Editing a minibinder against an Hsp90 ATPase activator homologue

The target is an Activator of Hsp90 ATPase homologue 1/2-like C-terminal domain-containing protein, or one domain of it, from a Gammaproteobacteria bacterium: MTTGNERDGWASFSGTGASQRRVELKRTINAPIRRVWDALTVEMPNWAGTLIEPHEGGRAAQGDADECGEGPVQDGTIKVLQPPYIFEFTWNDSLPDEGLVRYDLTELDEAHTLLTLVQYVPESQVEWAAPGLHQVVERFAIYVETGSVDSIREGRFMELHGIYRAQGLI

The starting minibinder has 67 residues: EDIREEAIEFLKRLLEDNGNPKAAEKVEDALESGKRSFSEILKIIPPADFPFPSWGVIDLVEQIVRR

Backbone model:
């Protein structure tokens, strides 16, 4: 079940529009913390297409080199990998501190894990980051709970953007 | 088809809002010339200025290059 209109699963914002806005999304995942951790890190290629070298200083890359030798579209470096609690990486190495993406896992009980995703973005990117974080965590939750992302419809980003805008959140 | 056109306009606005109006023009030119592969379109979008999260752009490009 998708949690589209409650605090669980919705992006929120803090900070004033000086230079950075903190975008945060919290979502309860119906799985034990060790399962959620493995899905988040080792299995990231399966739901996000991101290749992970699972160690601090390892690469996080999205996109695929094709037969023409083209590299990843996005590239980052793992800054913190503290199983099963903290996974933090840069997402654009030309913007290391401004592109920082941080996942925190908190064990709620033996079958439920709270996932918290945080990114700091310029004010101009809040409109896009909020529905984007929502989409990413939604894909993750579907993957963990059903084992695949095959049921996810195209066009979810535009849909979420419209919902966030209609609710005055962006 | 209406969804595809909406996705193209949405991607252009995203690129323009994030300081990449030239990338928006290049994407439009590539599509008009018939270059439609996922990889070809994504390479036009500069990764250094690309706003997180990239899934939104990936989703948009997939909508644009599929029928």
């Amino acid at each position: 079940m998708t949690t589209g209109n409650e605090r669980d699963g919705w992006a929120s914002f803090s900070g004033t529009g000086a230079s950075q806005r903190r975008v945060e999304l919290k979502r309860t995942i119906n799985a034990p913390i060790r399962r959620v951790w493995d899905a988040l890190t080792v299995e990231m290629p399966n739901w996000a297409g991101t290749l992970i070298e699972p160690h601090e200083g390892g690469r996080a890359a999205q996109g695929d080199a094709d037969e023409c030798g083209e590299g990843p579209v996005q590239d980052g470096t793992i800054k913190v990998l503290q199983p099963p609690y903290i996974f933090e990486f840069t997402w654009n190495d030309s913007l290391p501190d401004e592109g920082l993406v941080r996942y925190d896992l908190t064990e709620l009980d033996e079958a439920h894990t709270l996932l918290t995703l945080v990114q700091y973005v310029p004010e101009s990117q809040v409109e896009w980051a909020a529905p984007g974080l929502h989409q990413v965590v939604e894909r993750f939750a579907i993957y963990v709970e059903t084992g695949s992302v095959d049921s996810i419809r195209e066009g979810r980003f535009m849909e979420l953007h419209g919902i966030y805008r209609a609710q005055g959140l962006i | 088809e209406d969804i595809r056109e909406e996705a193209i306009e949405f991607l252009k606005r995203l690129l323009e809002d994030n300081g990449n109006p030239k990338a928006a023009e290049k994407v439009e030119d590539a599509l008009e010339s018939g270059k439609r592969s996922f990889s070809e379109i994504l390479k036009i979008i500069p990764p250094a200025d690309f706003p997180f999260p990239s899934w939104g752009v990936i989703d948009l490009v997939e909508q644009i290059v599929r029928r």

Binder helix 1 lies against target W128, F157 and M158. Helix 4 reaches target A48, V136 and R139, and its D59 hydrogen-bonds to the target backbone from G155 to F157. The loop before that helix meets target W91 and Q125.

Nothing here is measured: structures and binding effects are computational predictions. Each variant is made from the parent, the best design so far.

1. Under N18A and P53Y, the interface is predicted to become stronger. Proline meets only target G132, whereas tyrosine lies against target Q125, W128 and A129 and hydrogen-bonds to Q125. Binder position 18 stays peripheral, so the ring plausibly matters more, though neither edit is isolated. Both carry forward.

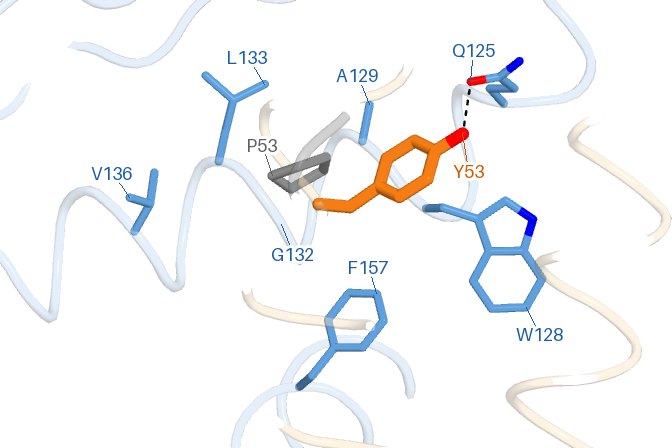
P53Y, with the old side chain gray, the new one orange and target residues, including Q125, W128 and A129, blue. The close-ups each come from a single predicted structure, whose polar contacts are dashed; the text follows the consensus of the predictions, so the two can differ.

2. E6L, F50E, F52Y and Q63R probably leave the binder less tightly bound in the model. Binder Y52 hydrogen-bonds to target Q125 and meets W128, while binder Y53 loses both interactions, suggesting that the tyrosines compete. Binder R63 only grazes target E154, where glutamine had rested.

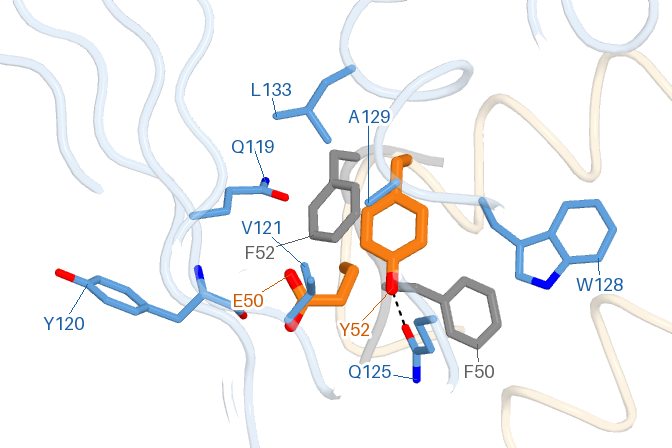
F52Y and F50E near target V121, Q125 and W128.

3. Provided L14F, Y53K and I58S are present, the binder's hold is expected to loosen greatly. No reliable bound structure emerges, so the new contacts are unknown. Replacing binder L14 and Y53 together may disrupt the packing around target W128.

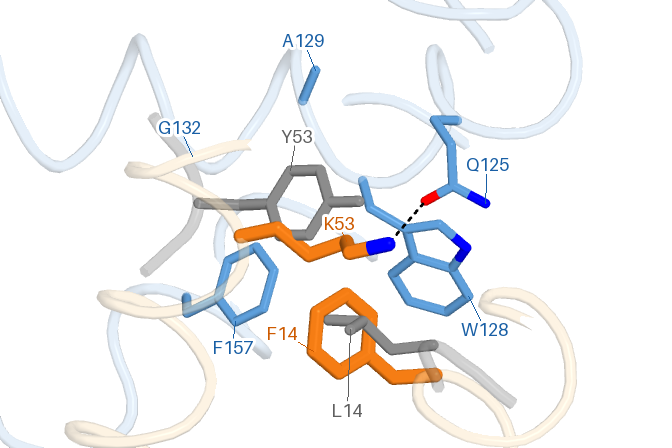
Y53K and L14F with target Q125, W128 and F157.

4. Under F10Y, P51N and D59E, the computed interface weakens. Binder Y10 gains a hydrogen bond to target H161 but leaves F157. The longer binder E59 keeps aspartate's hydrogen bonds, yet no longer fits against target E154 and F157. Lost packing may outweigh the new polar contacts, including binder N51's backbone bonds.

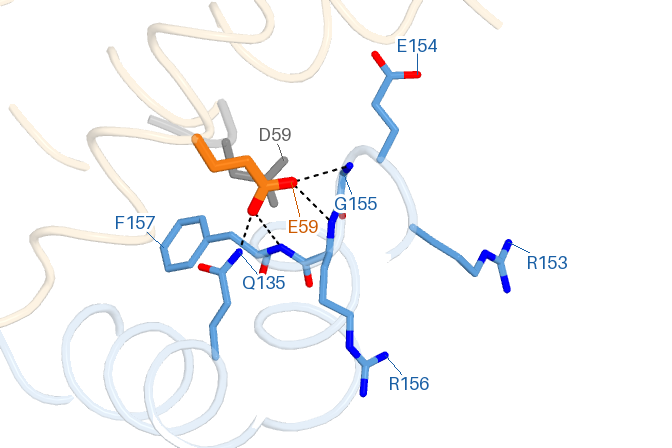
D59E beside target Q135, G155, R156 and F157.

5. F10M, R13K, K22E and Q63M are predicted to leave the binder more tightly bound. Binder M63 extends from target E154 to G155 and M158, plausibly burying more nonpolar surface. Binder M10 still meets target W128, M158 and H161, and binder K13 preserves the salt bridge to target E127. Binder position 22 makes no lasting contact. All four join the parent.

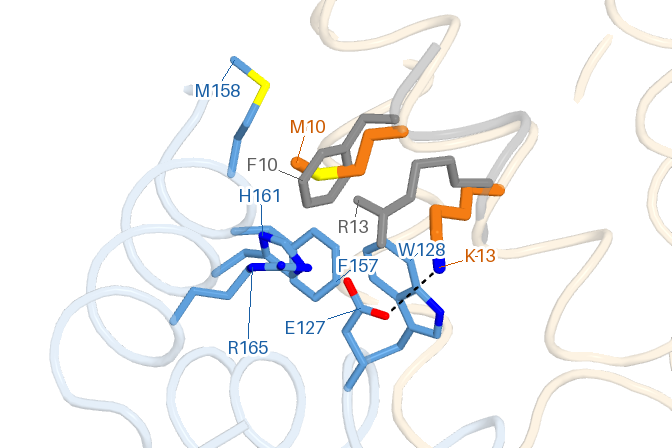
F10M and R13K with target E127, W128, M158 and H161.

6. With P46N, P47G, I58Q and R66F present, the modelled hold loosens. Phenylalanine cannot replace arginine's salt bridge to target E154, and binder D59 loses its hydrogen bond to target Q135. Binder N46's new contact with target P72 apparently does not compensate.

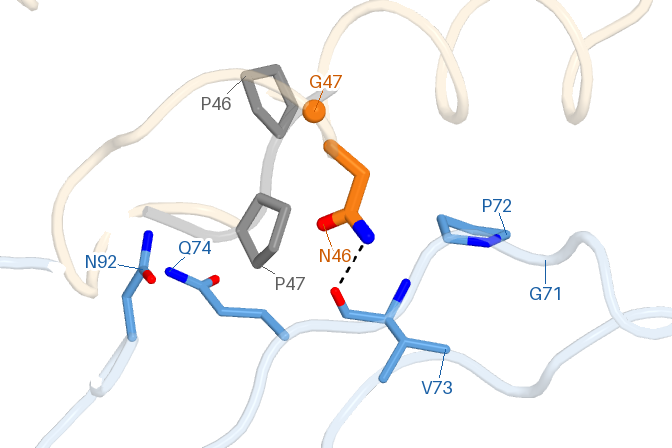
P46N and P47G near target P72 and V73.

7. Under E6T, K43R, F50L and W55I, the predicted interface becomes neither stronger nor weaker. Branched isoleucine reaches target Q135 and R139 as well as A48, the parent tryptophan's only partner. Any benefit may be small or offset by the other edits, and the parent stays.

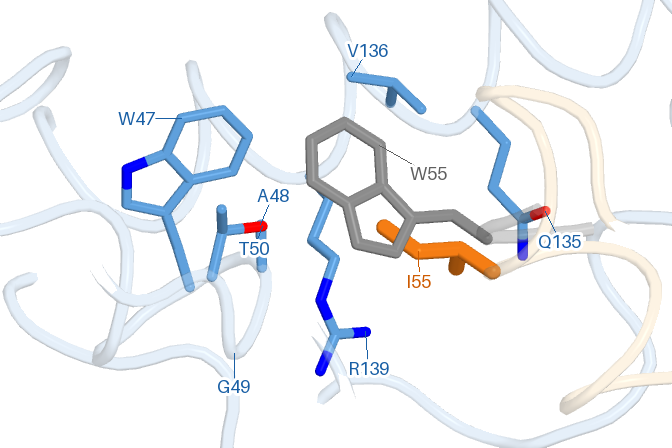
W55I among target A48, Q135 and R139.

8. A18S, L42H, A48V and E62D are expected to leave binding about as tight as before. Binder V48 gains a backbone hydrogen bond to target W91, but binder D62 puts negative charge near target E154, which loses contact with binder M63. These effects may cancel, and no edit is kept.

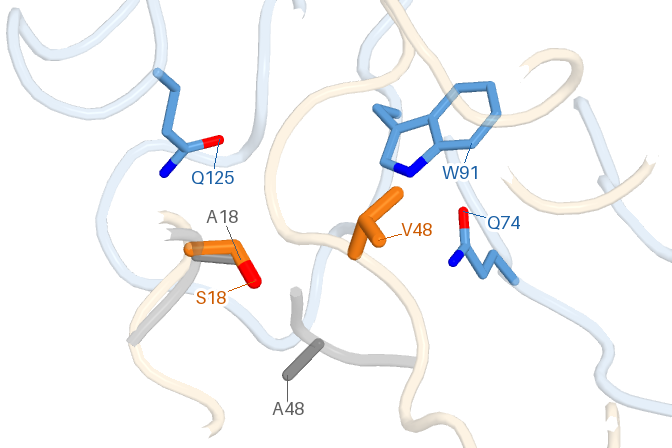
A48V and A18S near target Q74, W91 and Q125, with the old binder laid onto the new pose.

9. Provided E6D, M10K, P46V and F50I are present, the predicted hold loosens. Binder K10 hydrogen-bonds to target H161, but brings positive charge onto a largely nonpolar patch near target R165, a plausible cost. The binder shifts, and its L14 leaves target F157.

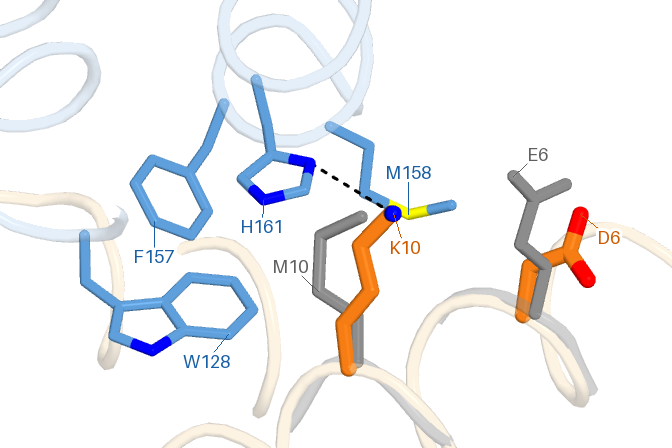
M10K and E6D beside target W128, M158 and H161.

10. Under D49Q, W55I, G56P and R66K, the computed interface strengthens. Binder I55 adds target Q135, V136 and R139 to the A48 contact. Binder P56 trades glycine's backbone bond to target Q135 for contact with F157, and may stiffen the start of helix 4. Binder K66 retains the salt bridge to target E154. All four carry forward, sharing the credit.

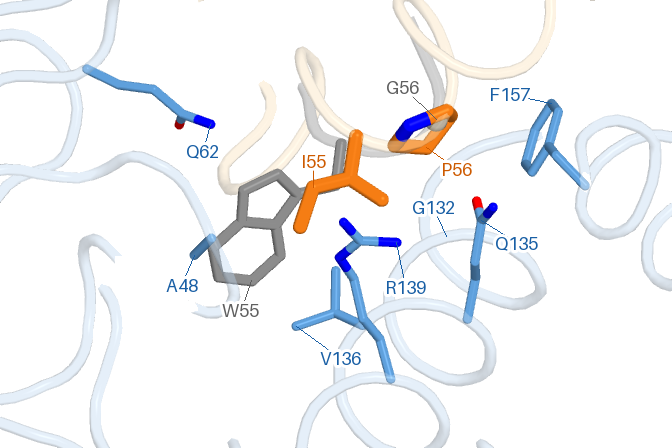
W55I and G56P with target A48, V136, R139 and F157.

11. K43L, Q49I and L60D probably leave the binder far less tightly bound in the model. Leucine's nonpolar contact with target F157 gives way to a charged aspartate, which bonds to the same stretch of target backbone that binder D59 uses in the parent. The binder shifts, separating its L14 from target F157 and its P51 from target W91.

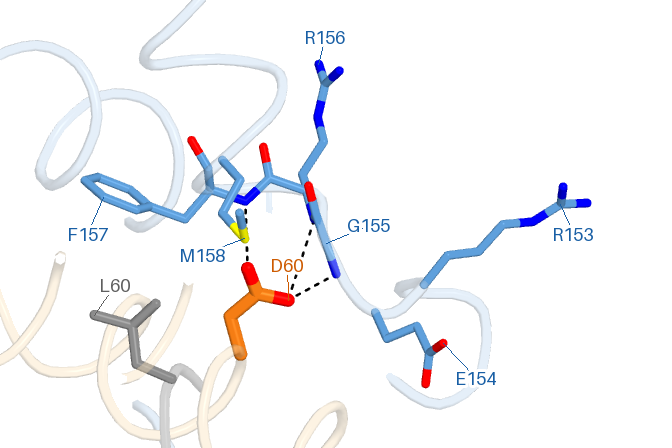
L60D near target G155, R156 and F157, with the old binder laid onto the new pose.

12. With L14K, P51L, F52L and I55N present, the hold is predicted to loosen sharply. Binder K14 gives up target F157, and binder N55 leaves the patch around target A48 and V136. The binder moves, and its K13 loses the salt bridge to target E127. Polar replacements for two hydrophobic anchors are a likely cause.

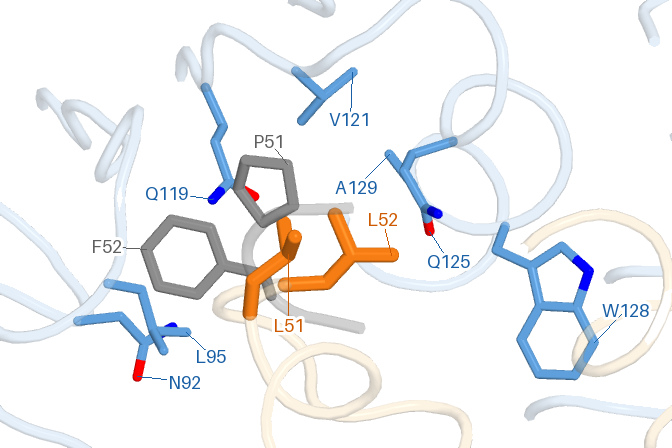
F52L and P51L near target N92, V121 and W128, with the old binder laid onto the new pose.

13. Under P47A, F52Q and P56A, modelled interface strength is about unchanged. In a shifted pose, binder Q52 exchanges target W91 for Q119 and a hydrogen bond to Q125. Binder A56 still meets target F157, suggesting that another small nonpolar residue can serve there. The parent stays.

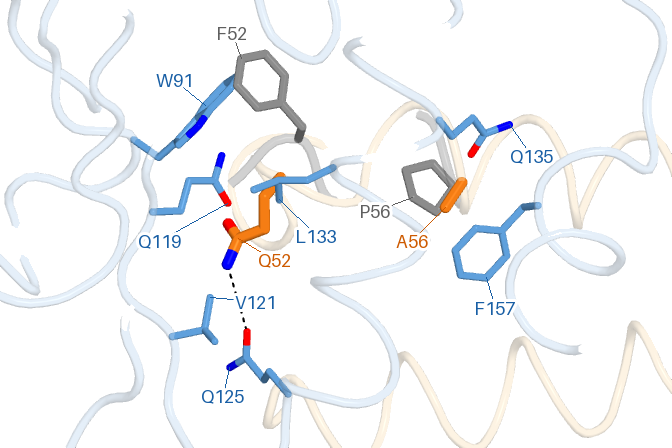
F52Q and P56A with target Q119, Q125 and F157.

14. L14M, K43E and L60N are expected to leave the binder much less tightly bound. Binder M14 keeps target W128 but loses F157, while binder N60 bonds to the target backbone. The binder shifts and loses its salt bridge to target E127. Again, new hydrogen bonds seem a poor exchange for leucine packing.

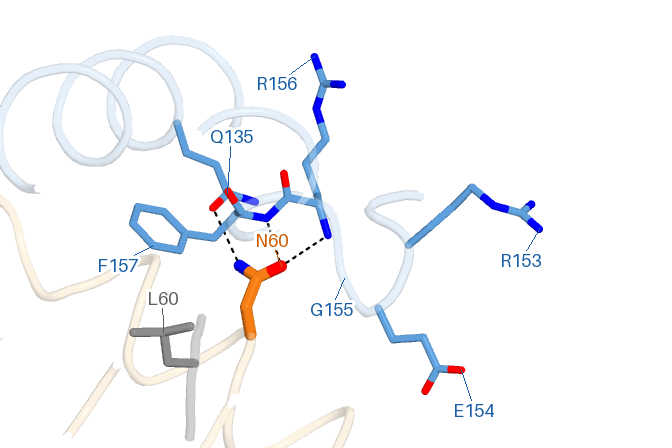
L60N near target R156 and F157, with the old binder laid onto the new pose.

15. Provided S39P, F50L, F52Y and I55L are present, the computed hold loosens. Binder Y52 leaves target W91 for Q119, V121 and Q125. Binder L55, branched differently from isoleucine, misses target A48. The salt bridge to target E127 also disappears, so several losses may contribute.

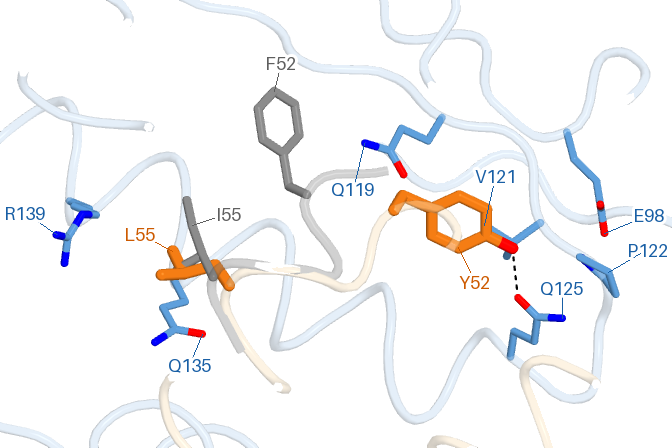
F52Y and I55L with target Q119, Q125, Q135 and R139.

16. Under S39K, F52Q and I58K, the interface is predicted to become stronger. Binder K58 forms a salt bridge with target D64 where isoleucine had no stable partner, and binder K39 brushes target D66. Binder Q52 keeps phenylalanine's contact with target W91. Matching the acidic loop's charge is the likeliest explanation, and all three edits enter the parent.

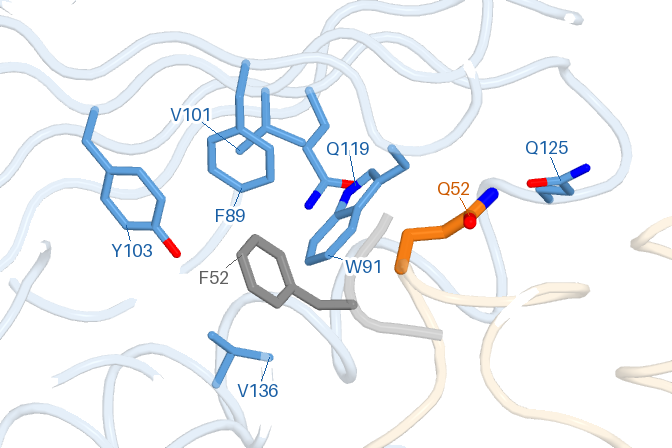
F52Q among target W91, V101 and Q119.

17. F38Y and S54E probably leave the binder about as tightly bound in the model. Binder position 38 stays off the interface, while glutamate loses serine's hydrogen bond to target Q62. The contacts do not explain why this costs so little. Neither edit is kept.

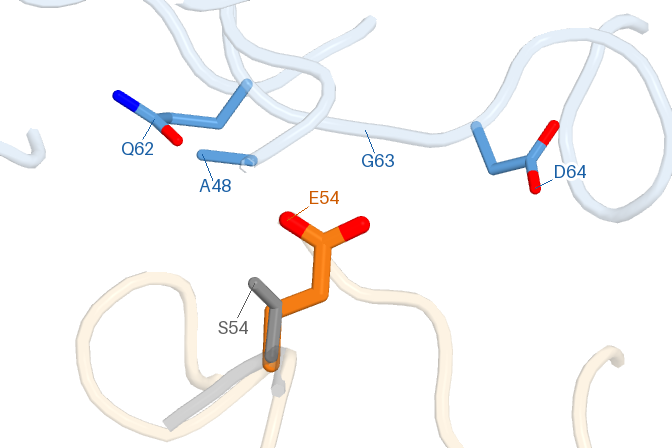
S54E near target A48, Q62 and G63.

The best design is variant 16, with a confidently modelled interface and predicted binding far better than at the start: EDIREEAIEMLKKLLEDAGNPEAAEKVEDALESGKRSFKEILKIIPPAQFPQYSIPVKDLVEMIVKR

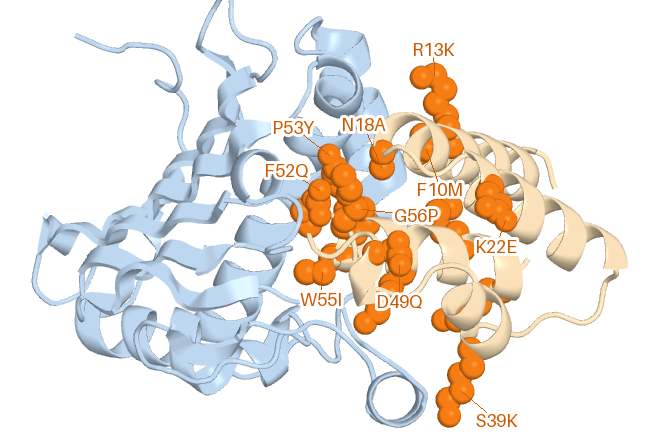
The final complex, with the target pale blue, the binder pale orange and side chains that differ from the start as orange spheres.

The predictions favor nonpolar cover for target W128, F157 and M158, supplied by binder M10, L14, P56, L60 and M63. They also favor tyrosine at binder position 53, meeting target Q125 and W128, and isoleucine at binder position 55, against target A48 and V136. Around this core, binder D59 hydrogen-bonds to the target backbone, while binder K13, K58 and K66 pair with target E127, D64 and E154, respectively.

Because the edits come in groups, single-position preferences remain inferences. The largest predicted losses all accompany replacement of binder L14 or L60. The predictions also disfavor variants with lysine at binder position 10, a second tyrosine at 52 beside Y53, or no positive charge at 66. Overall, they favor keeping the hydrophobic core intact and placing positive charges opposite the acidic residues at its rim.